Designing a nanobody against a LuxR family transcriptional regulator

The target is a LuxR family transcriptional regulator from the Terrabacteria group, possibly a single domain of it. The binder is a 119-residue nanobody. Both chains are numbered sequentially, without antibody numbering conventions.

Target sequence: MKSQMSRINKEHRAELQQAYKELKKRAAVYQIRNTMNGKLFIDSTLNLKTLNGEKFMLNMGTHNNRSLQQEWKEFGEDAFVFEVLEELKKPENEYVDIKDELKKLKDKWLGQVQPYGEKGYN

Starting design: QVQLVESGGGLVQAGGSLRLSCGASGTTFSIDAMGWYRQASGKQRELVASINSKGKTNYADSVKGRFTISRDNAKNTVYLQMNSLKPEDTAVYYCKAVVNPSPLIDIYWGQGTQVTVSS

This is the structural model for those sequences.
């Protein structure tokens, strides 16, 4: 009885840990939209928490995209919105290559939106 | 289909004033921003001023303090008050509307209105 209860508690903790990891790891394709001119920047992330870090980089002037960084300074942070376009679905099995699936998802959105030239920063 | 109708252009002497208007029709979607761009002969189109739905404005350095953009959201209309006009303000002025049927956006341009500032 004591051993069976310990095994049940271990399995329950593992389930909670996995659910917590999945809640924290929301892989997605997102966009940053300039509400003053309609320009878009589309990117992907394995974890939506990284968007806070991206916003921090833009505020500090250290973002890798030069045209987005320039307009972030010109228009100010409050001109921009971050929007999730599509979250990557939970993989069906352990053999799914998450990074490859996310790249395919990003390529789909790039193709639909075409955020190049006067339409965006990509 | 969205249509933008510009008015208020014309010929004015240096130091004078003009007020441009641009009304948007033909959409049920919200308009994120409206703005004015201009293109002088032989030059690239450049931003003059823009205003978003919350009233945030942005101006080109060359027009700050002389031009004022404003917006009537109920009429989907944007205005550009142009004071202290200079010959270098001579251009075709284009209205732009940024329509947001999220997650995509659509950009529309007016046909343009000529502003000519004589010395």
């Amino acid at each position: 009885m004591k051993s069976q209860m310990s095994r049940i508690n271990k399995e329950h903790r593992a389930e909670l840990q996995q659910a917590y990891k999945e809640l924290k790891k929301r892989a997605a394709v997102y966009q940053i939209r300039n509400t003053m001119n309609g320009k878009l920047f589309i990117d992907s992330t394995l974890n939506l928490k990284t968007l806070n870090g991206e916003k921090f980089m833009l505020n500090m002037g250290t973002h890798n995209n030069r045209s987005l960084q320039q307009e972030w300074k010109e228009f100010g942070e409050d001109a921009f919105v971050f929007e999730v376009l599509e979250e990557l679905k939970k993989p069906e099995n352990e053999y799914v290559d998450i990074k490859d699936e996310l790249k395919k998802l990003k390529d789909k959105w790039l193709g639909q939106v075409q955020p190049y030239g006067e339409k965006g920063y990509n | 289909q969205v249509q933008l109708v510009e008015s208020g252009g014309g010929l004015v002497q240096a130091g004078g004033s003009l007020r441009l208007s641009c009304g948007a029709s033909g959409t049920t979607f919200s308009i994120d921003a409206m703005g004015w761009y201009r293109q002088a002969s032989g030059k690239q189109r450049e931003l003059v001023a823009s205003i978003n739905s919350k009233g945030k404005t942005n101006y080109a350095d060359s027009v700050k303090g002389r031009f004022t953009i404003s917006r009537d959201n109920a009429k989907n209309t944007v205005y550009l008050q142009m004071n202290s006009l200079k010959p270098e303000d001579t251009a075709v002025y284009y209205c732009k509307a940024v329509v947001n049927p999220s997650p995509l956006i659509d950009i529309y341009w007016g046909q343009g209105t000529q502003v000519t500032v004589s010395s």

All structures and effects described here are predictions from modelling, and none has been checked by experiment.

The nanobody sits over the target's T35–N37 loop and the neighbouring strands and helices. In CDR1, D32 forms a salt bridge with target R33, and A33 rests on target M36. In CDR2, N52 hydrogen-bonds to target T35, while K56 and N58 reach the target's helical residues E74, F75, D78 and A79. In CDR3, K96 and V98 meet target N37, and P103, L104 and I105 cover a largely hydrophobic surface that includes target L40, L85, W109 and V113. Each mutant is built on, and compared with, the best design so far, called the working design.

1. N52L, in CDR2, is predicted to weaken binding greatly. The asparagine hydrogen-bonds to target T35 and lies against M36, whereas the leucine mutant has no reliable docked structure. Leucine is similar in size but cannot make that hydrogen bond, a plausible cause. The starting design is kept.

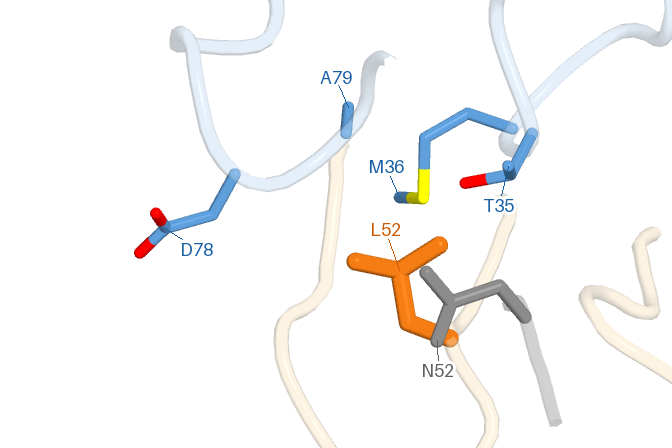
N52L near target T35 and M36, with the old side chain in gray, the new one in orange and target residues in blue. The close-ups each come from a single predicted structure, whose polar contacts are dashed; only those that persist from model to model count as bonds in the text.

2. With A33H, in CDR1, computed binding goes down sharply. The alanine's methyl group sits against target M36, and with histidine the model cannot place the nanobody confidently. There is probably too little room for a ring, and the alanine stays.

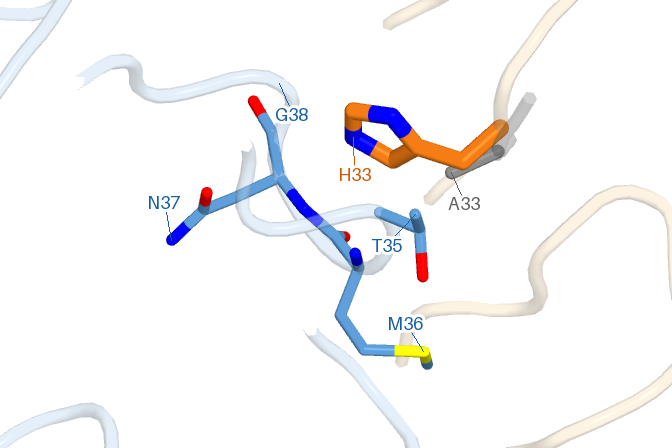
A33H beside target T35, M36, N37 and G38.

3. N52D ranks far lower and is dropped. Again no dependable complex emerges. Aspartate has nearly the shape of asparagine, but it adds a negative charge and lacks the amide's hydrogen-bond donor, so shape alone seems insufficient beside target T35 and M36.

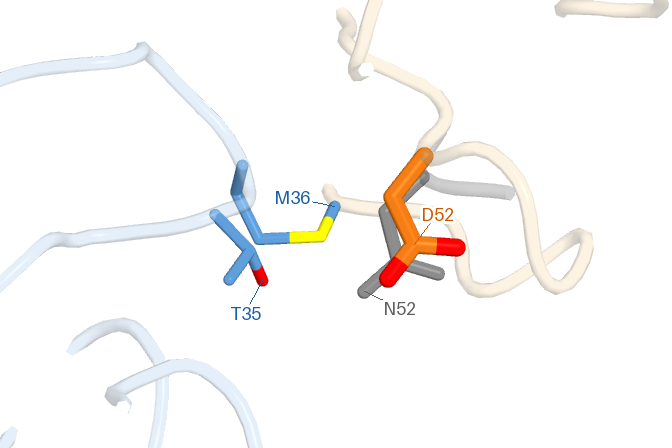
N52D next to target T35 and M36.

4. N58K, in CDR2, is predicted to strengthen binding. The asparagine hydrogen-bonds to target E74 and touches F75. Lysine lies along both and forms a salt bridge with E74, so its long, positively charged side chain appears to suit this pairing of acid and aromatic ring. This mutant becomes the working design.

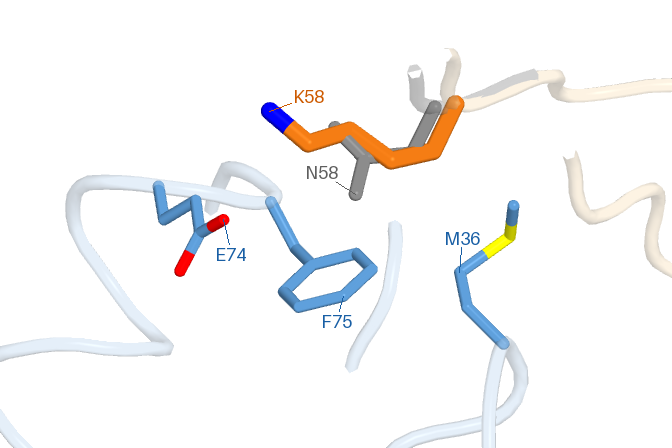
N58K with target M36, E74 and F75.

5. L104Y and I105V, both in CDR3, leave computed binding essentially unchanged. Tyrosine rests on target V113 as leucine does. Valine keeps the isoleucine's contacts with target R33 and L40 and adds G38, while binder D32 comes against target T35. The same surface remains covered, and neither mutation is adopted here.

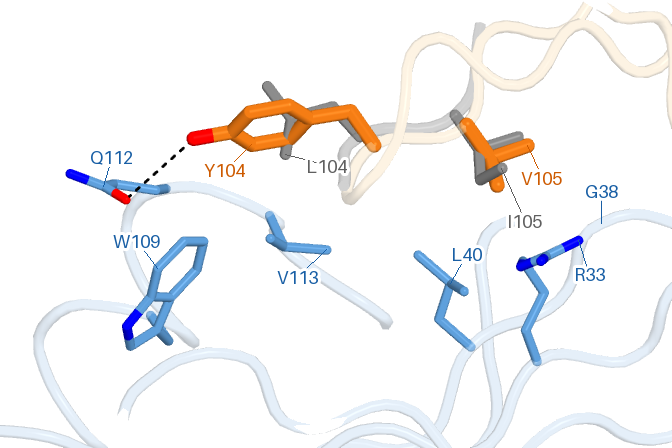
L104Y and I105V among target R33, G38, L40, W109 and V113.

6. For N52W, the predicted effect is strongly negative. The asparagine's grip on target T35 and M36 gives way to an uncertain docking arrangement. The bulky indole is probably a poor replacement for a compact amide here, and the working design stands.

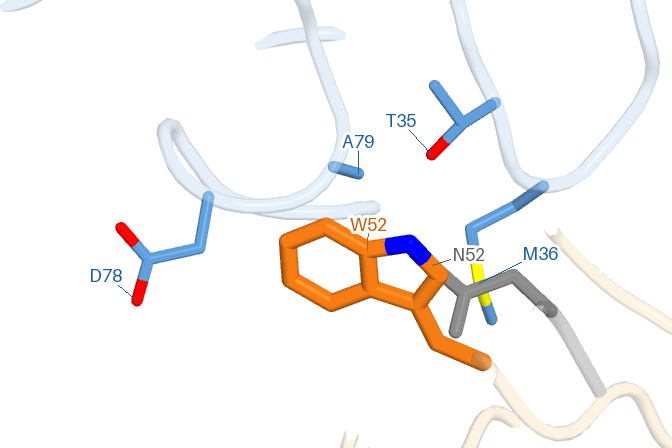
N52W near target T35, M36, D78 and A79.

7. The CDR3 pair S102F and I105V ranks level with the working design and is not kept. Serine makes no lasting contact, whereas phenylalanine lies on target E83 and L85. Valine retains target L40 but trades R33 for G38. Elsewhere, binder D32 gains target T35, binder N100 gains R33, and binder V98 loses G38. Gains and losses may cancel.

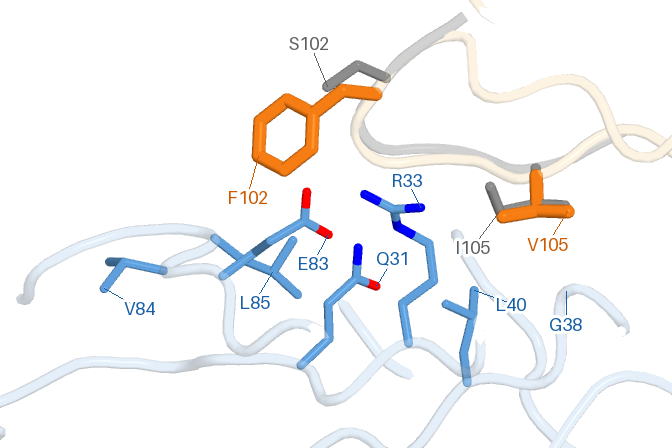
S102F and I105V with target R33, G38, L40, E83 and L85.

8. Together, the CDR2 mutations K56L and K58L are predicted to diminish binding. L56 still touches target M36 and A79, but loses the lysine's salt bridge to D78 and hydrogen bond to the F75 backbone. L58 keeps target F75 and loses E74. Removing both positive charges from an acidic patch is a likely cause, though their shares cannot be separated. Both lysines stay.

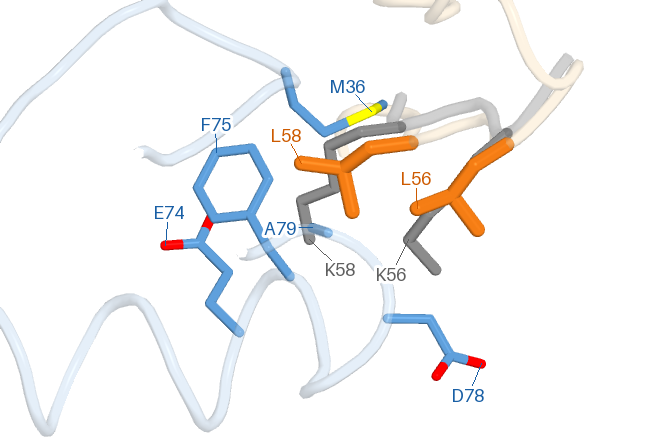
K56L and K58L facing target M36, E74, F75, D78 and A79.

9. With S102F and L104Y combined, computed binding goes up, and both enter the working design. Phenylalanine covers target E83 and L85, which serine leaves free, and tyrosine takes over the contact with V113. Binder D32 and N100 gain target T35 and R33, respectively, while binder K96 loses its hydrogen bond to the target N37 backbone and binder V98 leaves G38. Each mutation was neutral alongside I105V, so either the valine offset a benefit or the two rings work best together.

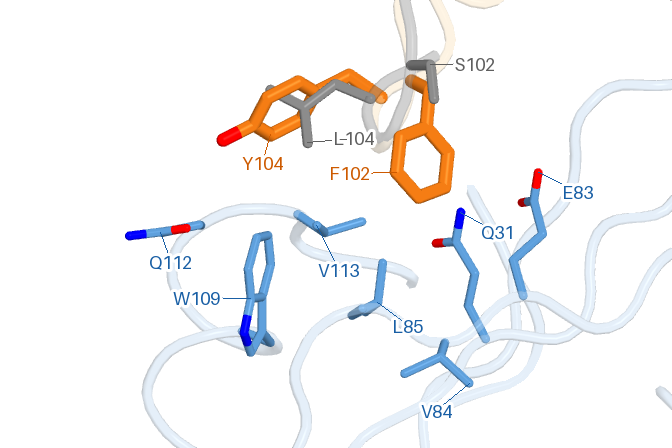
S102F and L104Y against target E83, L85, W109 and V113.

10. P101R, in CDR3, ranks higher and is carried forward. Neither proline nor arginine touches the target consistently, and binder N52 even loses some packing against target T35. The contacts do not explain the gain, which might come from altered loop flexibility or charge.

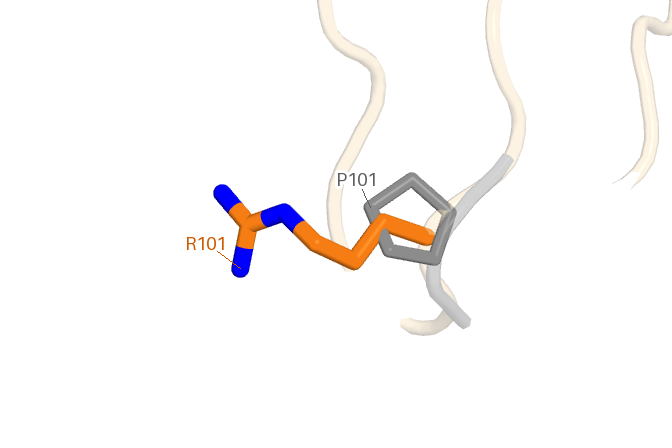
P101R, with no target residue close enough to be drawn.

11. For K96L, in CDR3, the predicted effect is neutral. By now the lysine only grazes target N37, and leucine makes no persistent contact, so there seems little to lose or gain. The working design keeps K96.

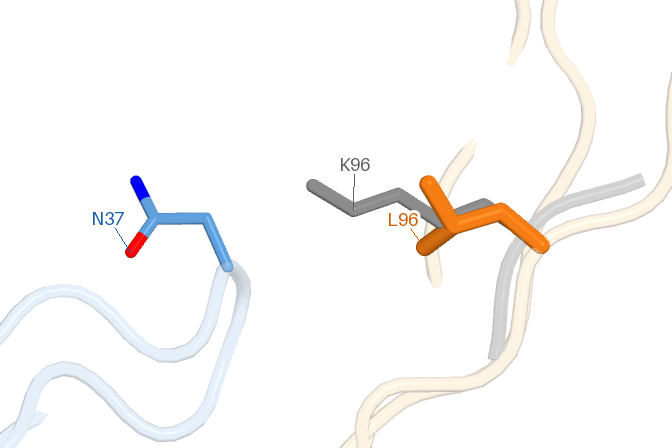
K96L near target N37.

12. P103L with Y104W, in CDR3, is predicted to weaken binding severely. Proline rests on target W109 and V113, but leucine moves to E83. Tryptophan meets target Q112 instead of V113. Binder F102 loses target E83 and L85, and binder D32 loses T35, although binder K58 gains a hydrogen bond to the target E74 backbone. The loop appears displaced from its hydrophobic seat, whether by loss of the rigid proline, the larger ring or both. Neither mutation is kept.

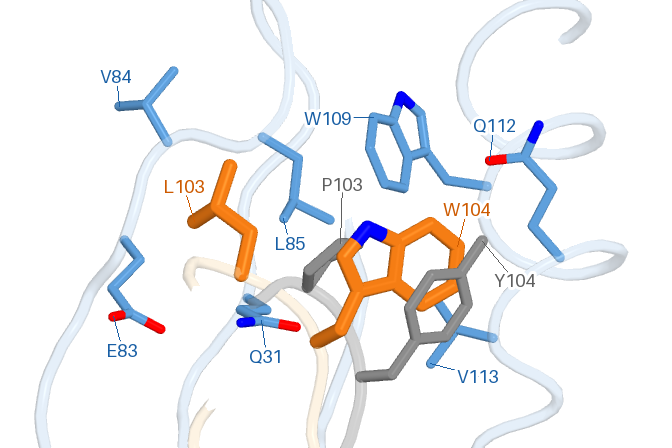
P103L and Y104W around target E83, L85, W109, Q112 and V113.

13. N52L, now made in the current working design, ranks lower and is set aside. This time the complex holds, with leucine against target T35 and M36 but without the hydrogen bond to T35. Binder K54 gains a hydrogen bond to the target D78 backbone, and binder K56 loses A79. Leucine evidently fits, which points to the missing polar interaction as the cost.

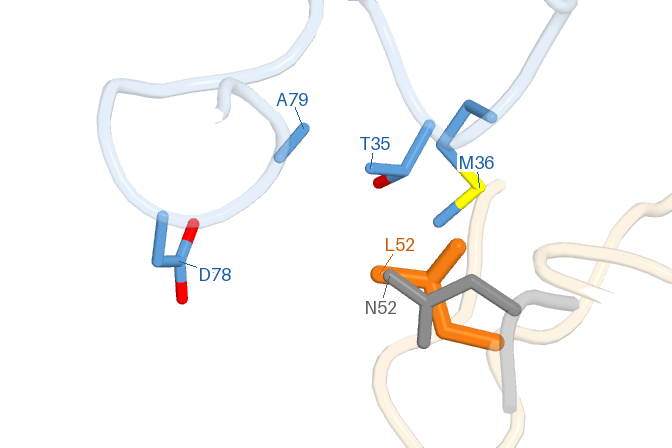
N52L beside target T35, M36, D78 and A79.

14. K56N makes little difference to computed binding and is not adopted. The lysine's salt bridge to target D78, hydrogen bond to the F75 backbone and packing give way to glancing contacts with M36 and D78. Binder K54 picks up the target D78 backbone, perhaps compensating. K56 thus looks more replaceable than its contacts suggest, hinting that position 58 mattered more in mutant 8.

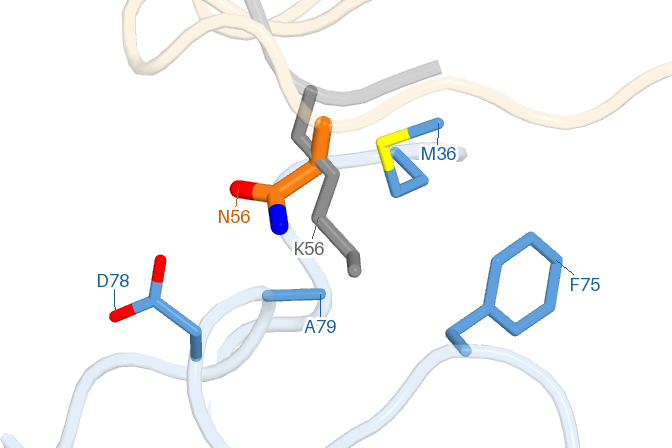
K56N near target M36, F75, D78 and A79.

15. For S50Y in CDR2 with V98L in CDR3, the predicted effect is negative. Tyrosine leans on target M36 but loses the serine's hydrogen bond to that residue's backbone. Leucine, like valine, touches target N37. Binder K58 also loses packing on target E74, and binder I105 on L40. The added bulk may push the surfaces apart, but neither mutation can be singled out, and both are discarded.

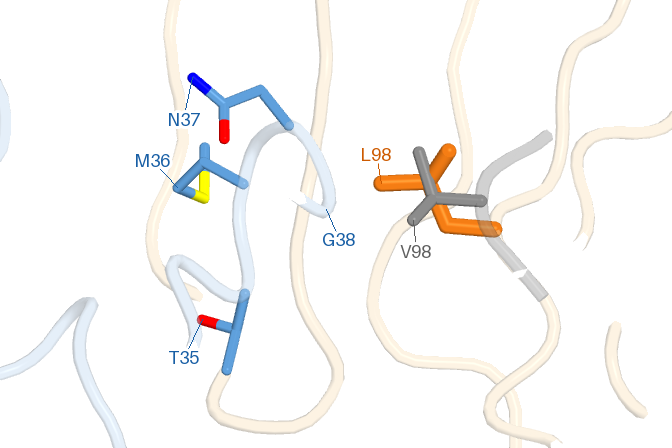
V98L beside target T35, M36, N37 and G38.

16. F102L sends computed binding down steeply. Phenylalanine lies across target E83 and L85, while leucine only brushes Q31, R33 and E83. Hydrophobicity alone seems inadequate, and the broad, flat ring is probably needed to cover these strands. F102 stays.

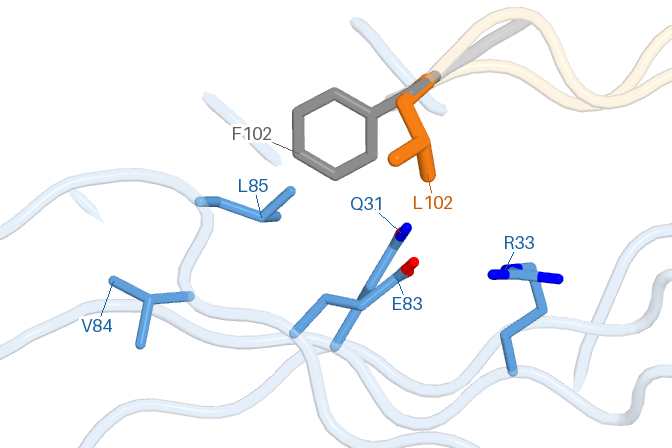
F102L over target Q31, R33, E83 and L85.

17. D32R, in CDR1, is predicted to diminish binding markedly. The aspartate's salt bridge with target R33 and contact with T35 are replaced by a close approach of two positive charges. Binder A33 also loses target M36, and binder K56 its hydrogen bond to the target F75 backbone, suggesting that repulsion unsettles the wider interface. D32 is retained.

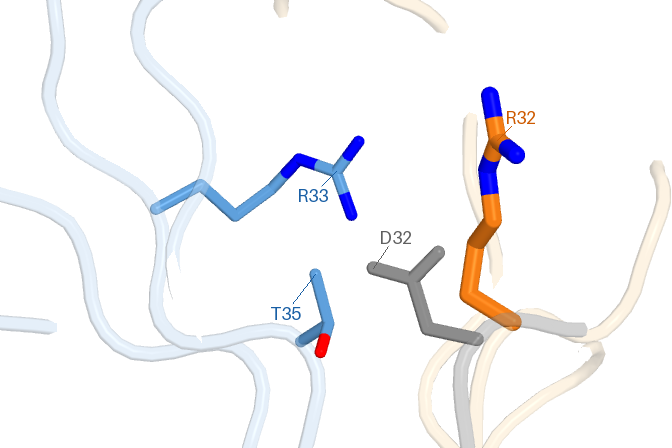
D32R facing target R33 and T35.

The best design overall is mutant 10, carrying N58K, P101R, S102F and L104Y. It ranks far higher than the starting design, and its interface is predicted with confidence.

Final design: QVQLVESGGGLVQAGGSLRLSCGASGTTFSIDAMGWYRQASGKQRELVASINSKGKTKYADSVKGRFTISRDNAKNTVYLQMNSLKPEDTAVYYCKAVVNRFPYIDIYWGQGTQVTVSS

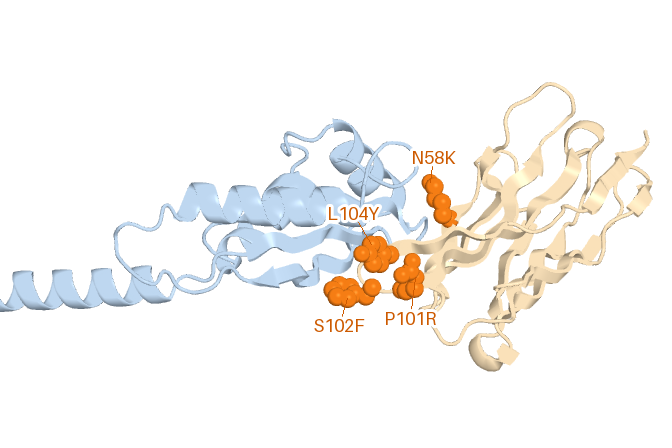
The final complex, with the target in pale blue, the binder in pale orange and side chains that differ from the start as orange spheres.

Around the target's T35–M36 loop, the predictions favor compact side chains: alanine at binder position 33, a neutral, hydrogen-bonding asparagine at 52, and probably serine at 50. They favor aspartate at 32 opposite target R33. Lysine is preferred at 58 beside target E74 and F75, although its salt bridge does not persist in the final model. On the target's hydrophobic face, they favor phenylalanine at 102 over E83 and L85, supported by binder P103 and Y104 at target W109 and V113, and binder I105 at target L40. Arginine at 101 is favored for reasons the contacts leave open, while binder positions 56 and 96 appear more tolerant. The predictions argue against a positive charge facing target R33, extra bulk beside target M36, charged or hydrophobic replacements for binder N52, leucines at both 56 and 58, loss of the ring at 102, and enlarging 103 and 104 together.